Client: What is the target?

Consultant: It is the sulfur carrier subunit of molybdopterin synthase from Gammaproteobacteria. The binder is a 126-residue nanobody.

Client: I have these sequences.

Target: MHQTIEITVHYFAKLRDLTNKEKESIEIAIESTPKDIYKQLNEMYGLPDNPNLKIAINDSFASWESELQDKDKLVFIPPVTGG

Starting nanobody: QVQLQESGGGLVQAGGSLRLSCAASGNIDSIIAMGWYRQAPGKERELVASIFGNVIFIYADSVKGRFTISRDNAKNTVYLQMNSLKPEDTAVYYCAASTRAFDPDGARYPGAYNYWGQGTQVTVSS

Modelled complex:
Amino acid sequence: MHQTIEITVHYFAKLRDLTNKEKESIEIAIESTPKDIYKQLNEMYGLPDNPNLKIAINDSFASWESELQDKDKLVFIPPVTGG
Amino acid sequence: QVQLQESGGGLVQAGGSLRLSCAASGNIDSIIAMGWYRQAPGKERELVASIFGNVIFIYADSVKGRFTISRDNAKNTVYLQMNSLKPEDTAVYYCAASTRAFDPDGARYPGAYNYWGQGTQVTVSS
């Protein structure tokens, strides 16, 4: 695996509490999907498995299998049930 | 109950390349992260590169663009490809693994890793 890209990940609500961060820049393998990234962040931070979680890329809702590009903004959007 | 065995160190001229290998054995399914640290004489051990599940990569600024960390899951082996080597890369390189959660900023601290290899010497002559 030779190529990586840098993205910014944004956390809201419960995820911000669990990561103690509003955002962070991470270097990820090219062709990683939001699903691959969240699985790893779950292991790193102890995030929940959450079937109601949605994602956005560059301010547009996106699929968990979406392709990411360098400098993309990836947002994990928890459901609005409160924290 | 994770064992790490490094190989691939040696003497090389400046501008040259080396590839370090770290084979993991034992309870390898519990490994969250693997990485490489180095320690030059009179200096503290410092992060070189770390890899989380073949997805998230962390590099020291001093090696970005020159070194590449990768993992071969079939062999449970992590590699460090070191290109464009400089005399200041001379150090003992240690493989490390973690089986516990920590954030990517924590990967810069040796205390985040609970298993360590014996170290392999890399010497870069000018």

Where is the site?

Consultant: Numbering sequentially along each chain, it spans a target strand around Ile26 to Ala29 and a helix from Asp36 to Tyr45, with Thr4 and Lys21 nearby. The nanobody meets it through its CDR2 and CDR3 loops. All structures and binding effects here are computer predictions, not measurements.

Client: Each mutant carries swaps in the nanobody and faces the baseline, the best design so far. How does F57K+F102N+P104R compare? In CDR2, Phe57 lies against target Thr4 and Glu27 to Ala29. In CDR3, Phe102 grazes target Met44, and Pro104 rests on Met44 and Tyr45.

Consultant: It is predicted to fall short of the baseline, with no reliable placement on the target. Charged or polar groups may suit these largely nonpolar contacts poorly, but no single swap can be blamed.

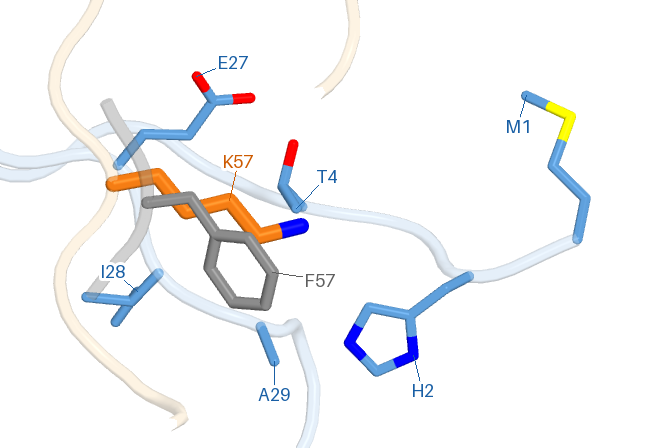
F57K is shown near target Thr4, Glu27, Ile28 and Ala29, with the old side chain gray, the new one orange and target residues blue. These views use one predicted model apiece and draw its polar contacts as dashes; a bond that most other predictions lack is treated as absent in the text.

Client: Estimate whether F102I alone, at that light contact with target Met44, improves, impairs or maintains binding.

Consultant: It likely improves predicted binding and becomes the baseline. Ile102 still only brushes Met44. A smaller hydrophobic side chain may fit more easily, though the contacts don't explain the gain.

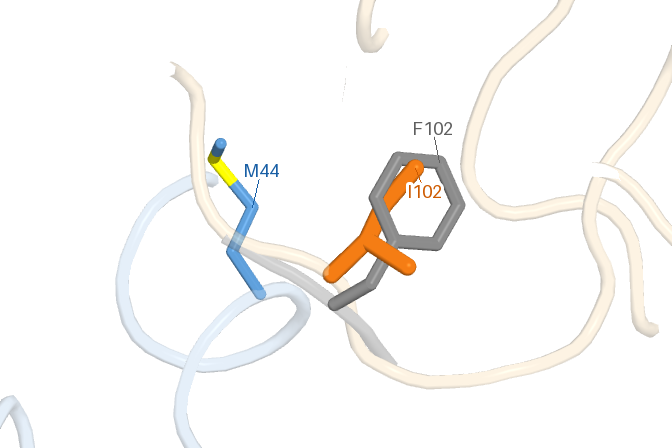
F102I is shown beside target Met44.

Client: How does G53L+Y59H+A101I change affinity? In CDR2, Gly53 skims target Gln40 and Tyr59 leans on Glu27. CDR3's Ala101 just reaches target Glu43 and Met44.

Consultant: It probably lowers it sharply, and the model finds no convincing pose. Enlarging two small residues could crowd the helix, though the Tyr59 swap may matter too.

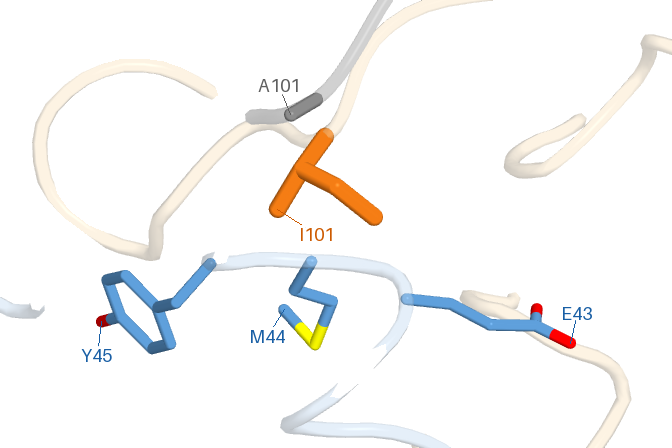
A101I is shown near target Glu43, Met44 and Tyr45, with the mutant overlaid on the earlier design's pose.

Client: Is V55L+F57L+D103E harmful or helpful? CDR2's Val55 touches target Asp36 and Ile37, and Phe57 covers the strand; their backbones hydrogen-bond to target Ala29 and Glu27, respectively. CDR3's Asp103 now forms a salt bridge with target Lys21 and touches Tyr45.

Consultant: Very harmful, the prediction suggests, and no dependable pose emerges. Each swap preserves hydrophobicity or charge, so shape and length may matter at one or more of these positions.

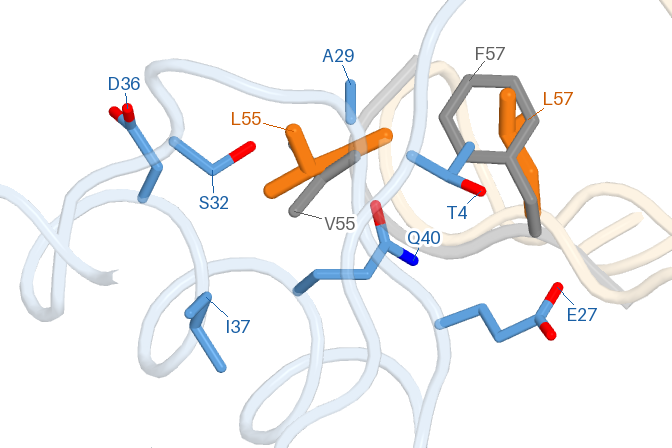
V55L and F57L are shown near target Thr4, Glu27, Ala29, Asp36 and Ile37.

Client: Tell me what I32K does to affinity. This CDR1 isoleucine lightly touches target Gln40 and Glu43.

Consultant: It raises predicted affinity and is carried forward. Lys32 only grazes Gln40, while the nanobody's Val55 gains contact with that residue. A positive charge may suit the neighborhood of Glu43, although no salt bridge appears.

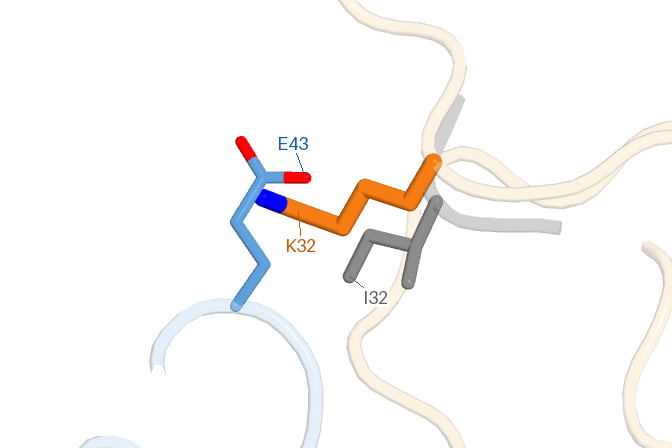
I32K is shown with target Glu43.

Client: How does F52A compare with the baseline? Phe52, in CDR2, sits against target Gln40 and Met44.

Consultant: It falls far short in the prediction. Ala52 keeps Gln40 but loses Met44, and the nanobody's Val55 also lets go of Gln40. The ring presumably provides nonpolar cover for the methionine that a methyl group cannot.

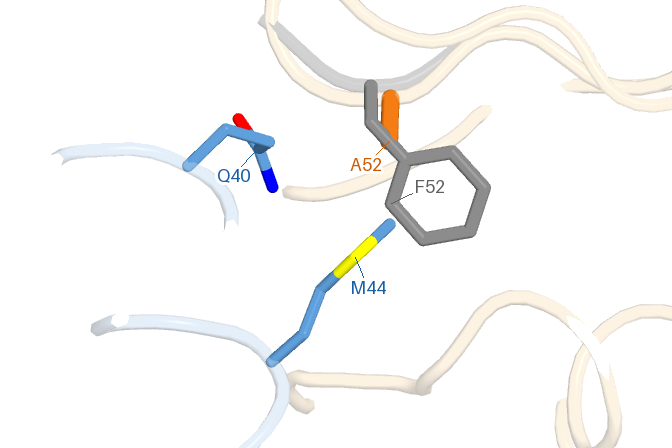
F52A is shown with target Gln40 and Met44.

Client: Estimate the effect of G106E+A112S. Neither CDR3 residue has a lasting contact with the target.

Consultant: Binding is expected to improve, so both swaps stay. Neither new residue engages the target, and the nanobody's Pro104 loses its contact with target Tyr45. The contacts offer no explanation; an effect on loop shape is possible.

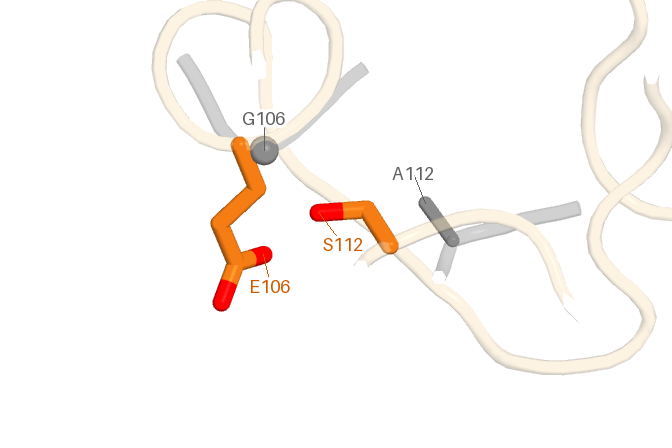
G106E and A112S are shown with no target residue close enough to draw.

Client: How does I28T+I58V+D103T change affinity? The nanobody's Ile28 in CDR1 and Ile58 in CDR2 make no steady target contact, while Asp103 pairs with target Lys21 and touches Tyr45.

Consultant: It probably raises it, by the model, and this mutant becomes the baseline. Thr28 and Val58 remain off the interface. Thr103 keeps Tyr45 without the salt bridge, so that charge pair seems dispensable, though the credit cannot be divided among the swaps.

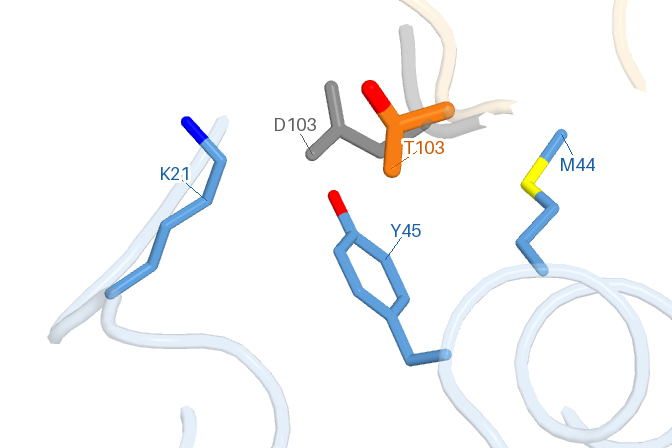
D103T is shown with target Lys21, Met44 and Tyr45.

Client: Is F52W+I56R harmful or helpful? Phe52 contacts target Gln40 and Met44, and CDR2's Ile56 nestles among target Ile26, Gln40, Leu41 and Met44.

Consultant: Very harmful, apparently, with no trustworthy predicted pose. Arginine would bring a charge into a mostly hydrophobic groove between strand and helix, and tryptophan adds bulk beside it. Either could be responsible.

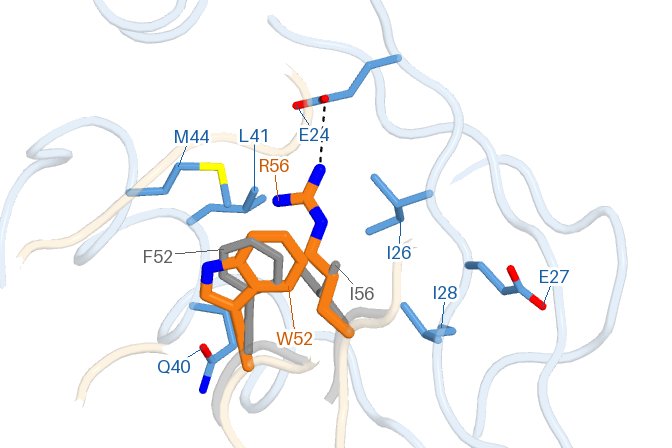
F52W and I56R are shown near target Ile26, Gln40, Leu41 and Met44.

Client: Tell me what F52Y does, adding just a hydroxyl to the ring that meets target Gln40 and Met44.

Consultant: It lowers predicted affinity. Tyr52 holds Met44 but loses Gln40. The hydroxyl may displace the ring, suggesting that this spot needs a particular fit as well as an aromatic group.

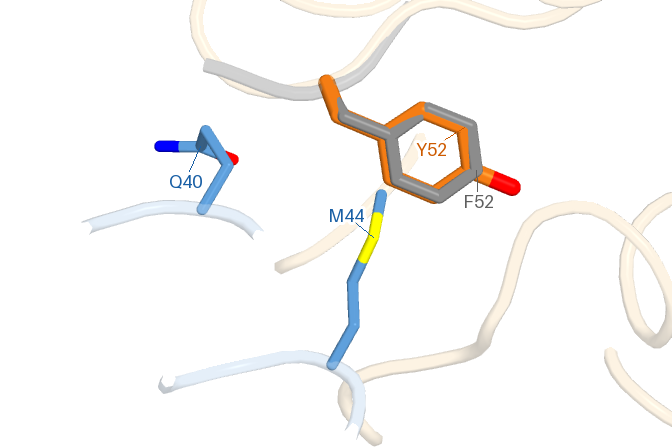
F52Y is shown beside target Gln40 and Met44.

Client: How does I56A compare? Ile56 reaches both target Ile26 on the strand and Gln40, Leu41 and Met44 on the helix.

Consultant: It is predicted to fall well below the baseline. Ala56 retains only Ile26. Shortening the side chain probably leaves the groove unfilled, and this lone swap marks Ile56 as an anchor.

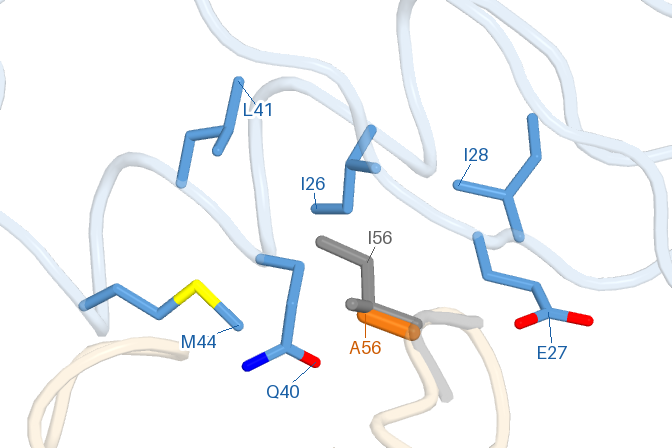
I56A is shown among target Ile26, Gln40, Leu41 and Met44.

Client: Estimate the effect of I56V+Y59S. Ile56 occupies that groove, and Tyr59 rests on target Glu27.

Consultant: It likely impairs modelled binding severely. The pose shifts: Val56 leaves the groove contacts for packing and a backbone hydrogen bond with target Glu27, and Ser59 has no stable partner. The nanobody's Val55 loses target Ala29, Asp36 and Ile37. Its Asn54 bonds to Ala29 instead, Gly53 bonds to Gln40, and Phe52 gains Glu43. The smaller side chains may let CDR2 slip, and the new contacts apparently don't compensate.

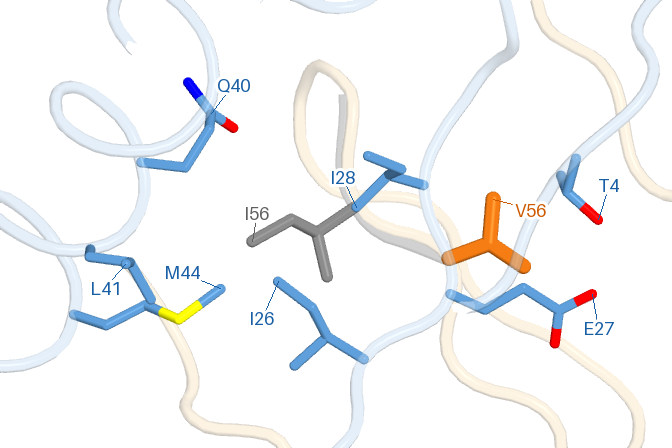
I56V is shown with target Ile26, Glu27, Gln40, Leu41 and Met44.

Client: How does V55Y+Y59L change affinity? Val55 touches target Asp36 and Ile37 and bonds to the backbone of Ala29, while Tyr59 contacts Glu27.

Consultant: It probably lowers it greatly in the model. Tyr55 keeps Ala29 and Asp36, even hydrogen-bonding to the latter, but loses Ile37. Leu59 scarcely reaches Glu27, and the nanobody's Gly53 gains a bond to target Gln40. The lost packing may outweigh the added hydrogen bonds.

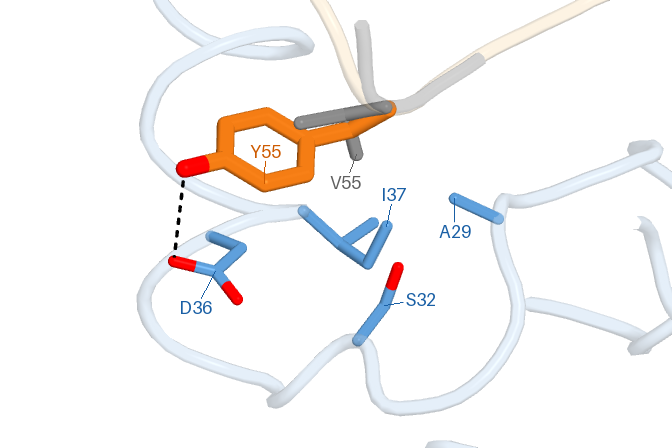
V55Y is shown near target Ala29, Ser32, Asp36 and Ile37.

Client: Is T103P harmful or helpful? Thr103 lies against target Tyr45.

Consultant: Very harmful, as computed. Pro103 still touches Tyr45, so the contacts don't account for it. Proline restricts the backbone and removes its amide hydrogen, which might distort CDR3 right beside the nanobody's Pro104.

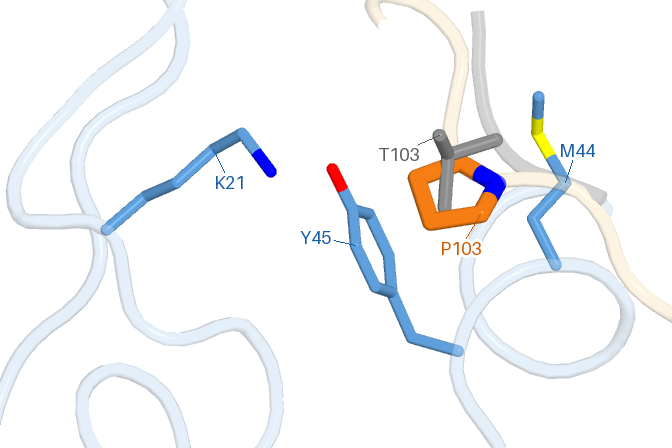
T103P is shown with target Lys21, Met44 and Tyr45.

Client: Tell me what I56V+F57N+A101N does. Ile56 fills the groove, Phe57 covers target Thr4, Ile28 and Ala29, and Ala101 brushes target Glu43 and Met44.

Consultant: It lowers predicted affinity steeply, leaving no credible pose. Shrinking the anchor while making its neighbor polar plausibly weakens the hold on the strand and groove, though Asn101 may contribute.

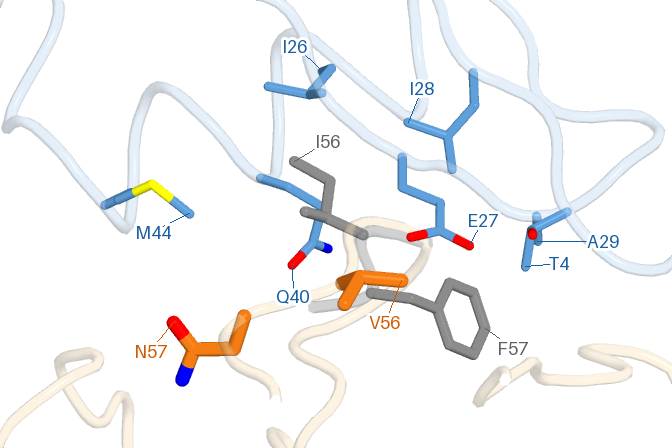
I56V and F57N are shown near target Thr4, Ile26, Ile28, Ala29 and Met44.

Client: How does F57N+Y59F compare? Phe57 has those strand contacts plus its backbone bond to target Glu27, the residue Tyr59 leans on.

Consultant: It is expected to trail the baseline by a wide margin. Asn57 keeps Thr4 and the backbone bond but loses target Ile28 and Ala29, while Phe59 hardly touches Glu27. Backbone pairing seems insufficient without side-chain packing, though the two swaps share the suspicion.

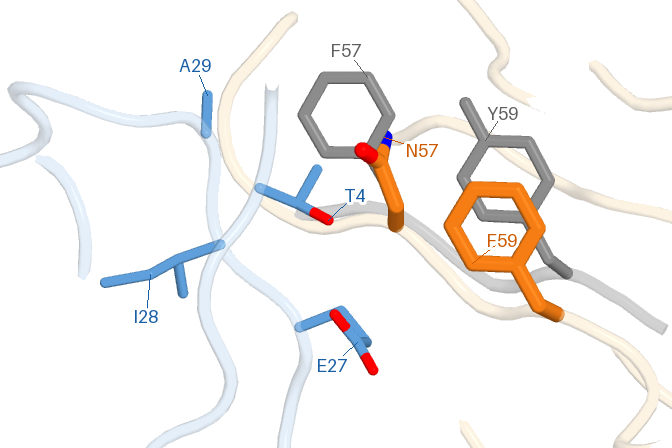
F57N and Y59F are shown with target Thr4, Glu27, Ile28 and Ala29.

Client: Estimate the effect of F57Y, on that same ring over target Thr4, Ile28 and Ala29.

Consultant: It likely maintains predicted binding, and the baseline keeps Phe57. Tyr57 preserves the packing and the backbone bond to target Glu27. The ring seems to do the work, with room here for a hydroxyl.

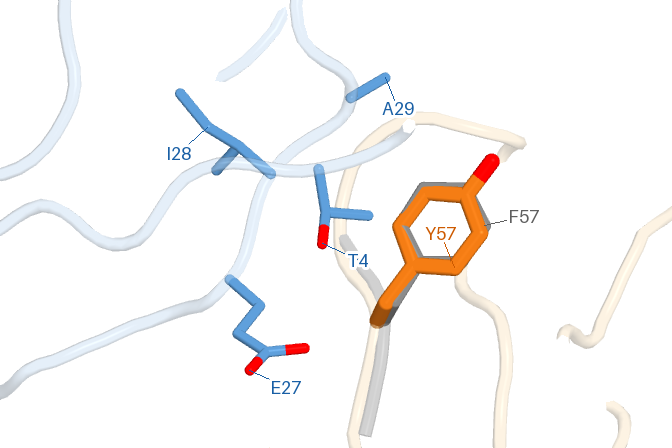
F57Y is shown against target Thr4, Glu27, Ile28 and Ala29.

Client: How does F52I+P104W change affinity? Phe52 meets target Gln40 and Met44, and Pro104 also rests on Met44.

Consultant: It probably lowers it considerably, the model indicates. Ile52 keeps only Met44, and Trp104 contacts target Ile26 instead. The nanobody's Ile56 loses target Ile26 and Leu41, and Val55 loses Ile37. The large tryptophan may be displacing the anchor, although the missing Phe52 ring could also loosen the fit.

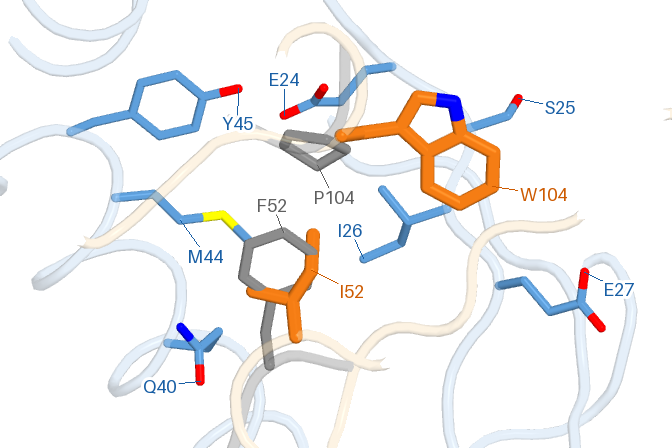
F52I and P104W are shown near target Ile26, Gln40, Met44 and Tyr45.

Client: Which design is best overall?

Consultant: The one carrying I28T+I32K+I58V+F102I+D103T+G106E+A112S. It is predicted to bind far better than the start, with a confidently modelled interface.

Final nanobody: QVQLQESGGGLVQAGGSLRLSCAASGNTDSIKAMGWYRQAPGKERELVASIFGNVIFVYADSVKGRFTISRDNAKNTVYLQMNSLKPEDTAVYYCAASTRAITPDEARYPGSYNYWGQGTQVTVSS

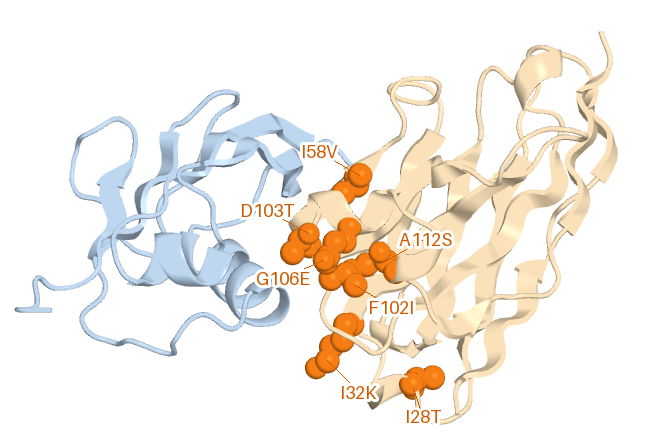
The final complex shows the target in pale blue and the nanobody in pale orange, with side chains that differ from the start as orange spheres.

Client: So what does this target want from a binder?

Consultant: The predictions favor a closely fitted, hydrophobic CDR2. Position 56 wants isoleucine in the groove by target Ile26, Leu41 and Met44, and position 52 wants phenylalanine against Gln40 and Met44. Position 57 takes phenylalanine or tyrosine over the strand, its backbone bonded to target Glu27. Val55, paired with target Ala29 and touching Ile37, and Tyr59, on Glu27, look worth keeping, although they change only in combinations.

In CDR3, the favored design puts Thr103 on target Tyr45, Pro104 on Met44 and Asp105 in a salt bridge with Lys21. Framework Thr68 also touches target His2. The predicted gains come from the margins, such as lysine at 32 and isoleucine at 102, and from combinations that include residues outside the interface.

The predictions argue against shrinking 52 or 56, adding a hydroxyl at 52, or putting proline at 103. Less certainly, they discourage charged or small polar side chains at 56 and 57, bulk at 55 or 104, and trading nonpolar packing for extra hydrogen bonds.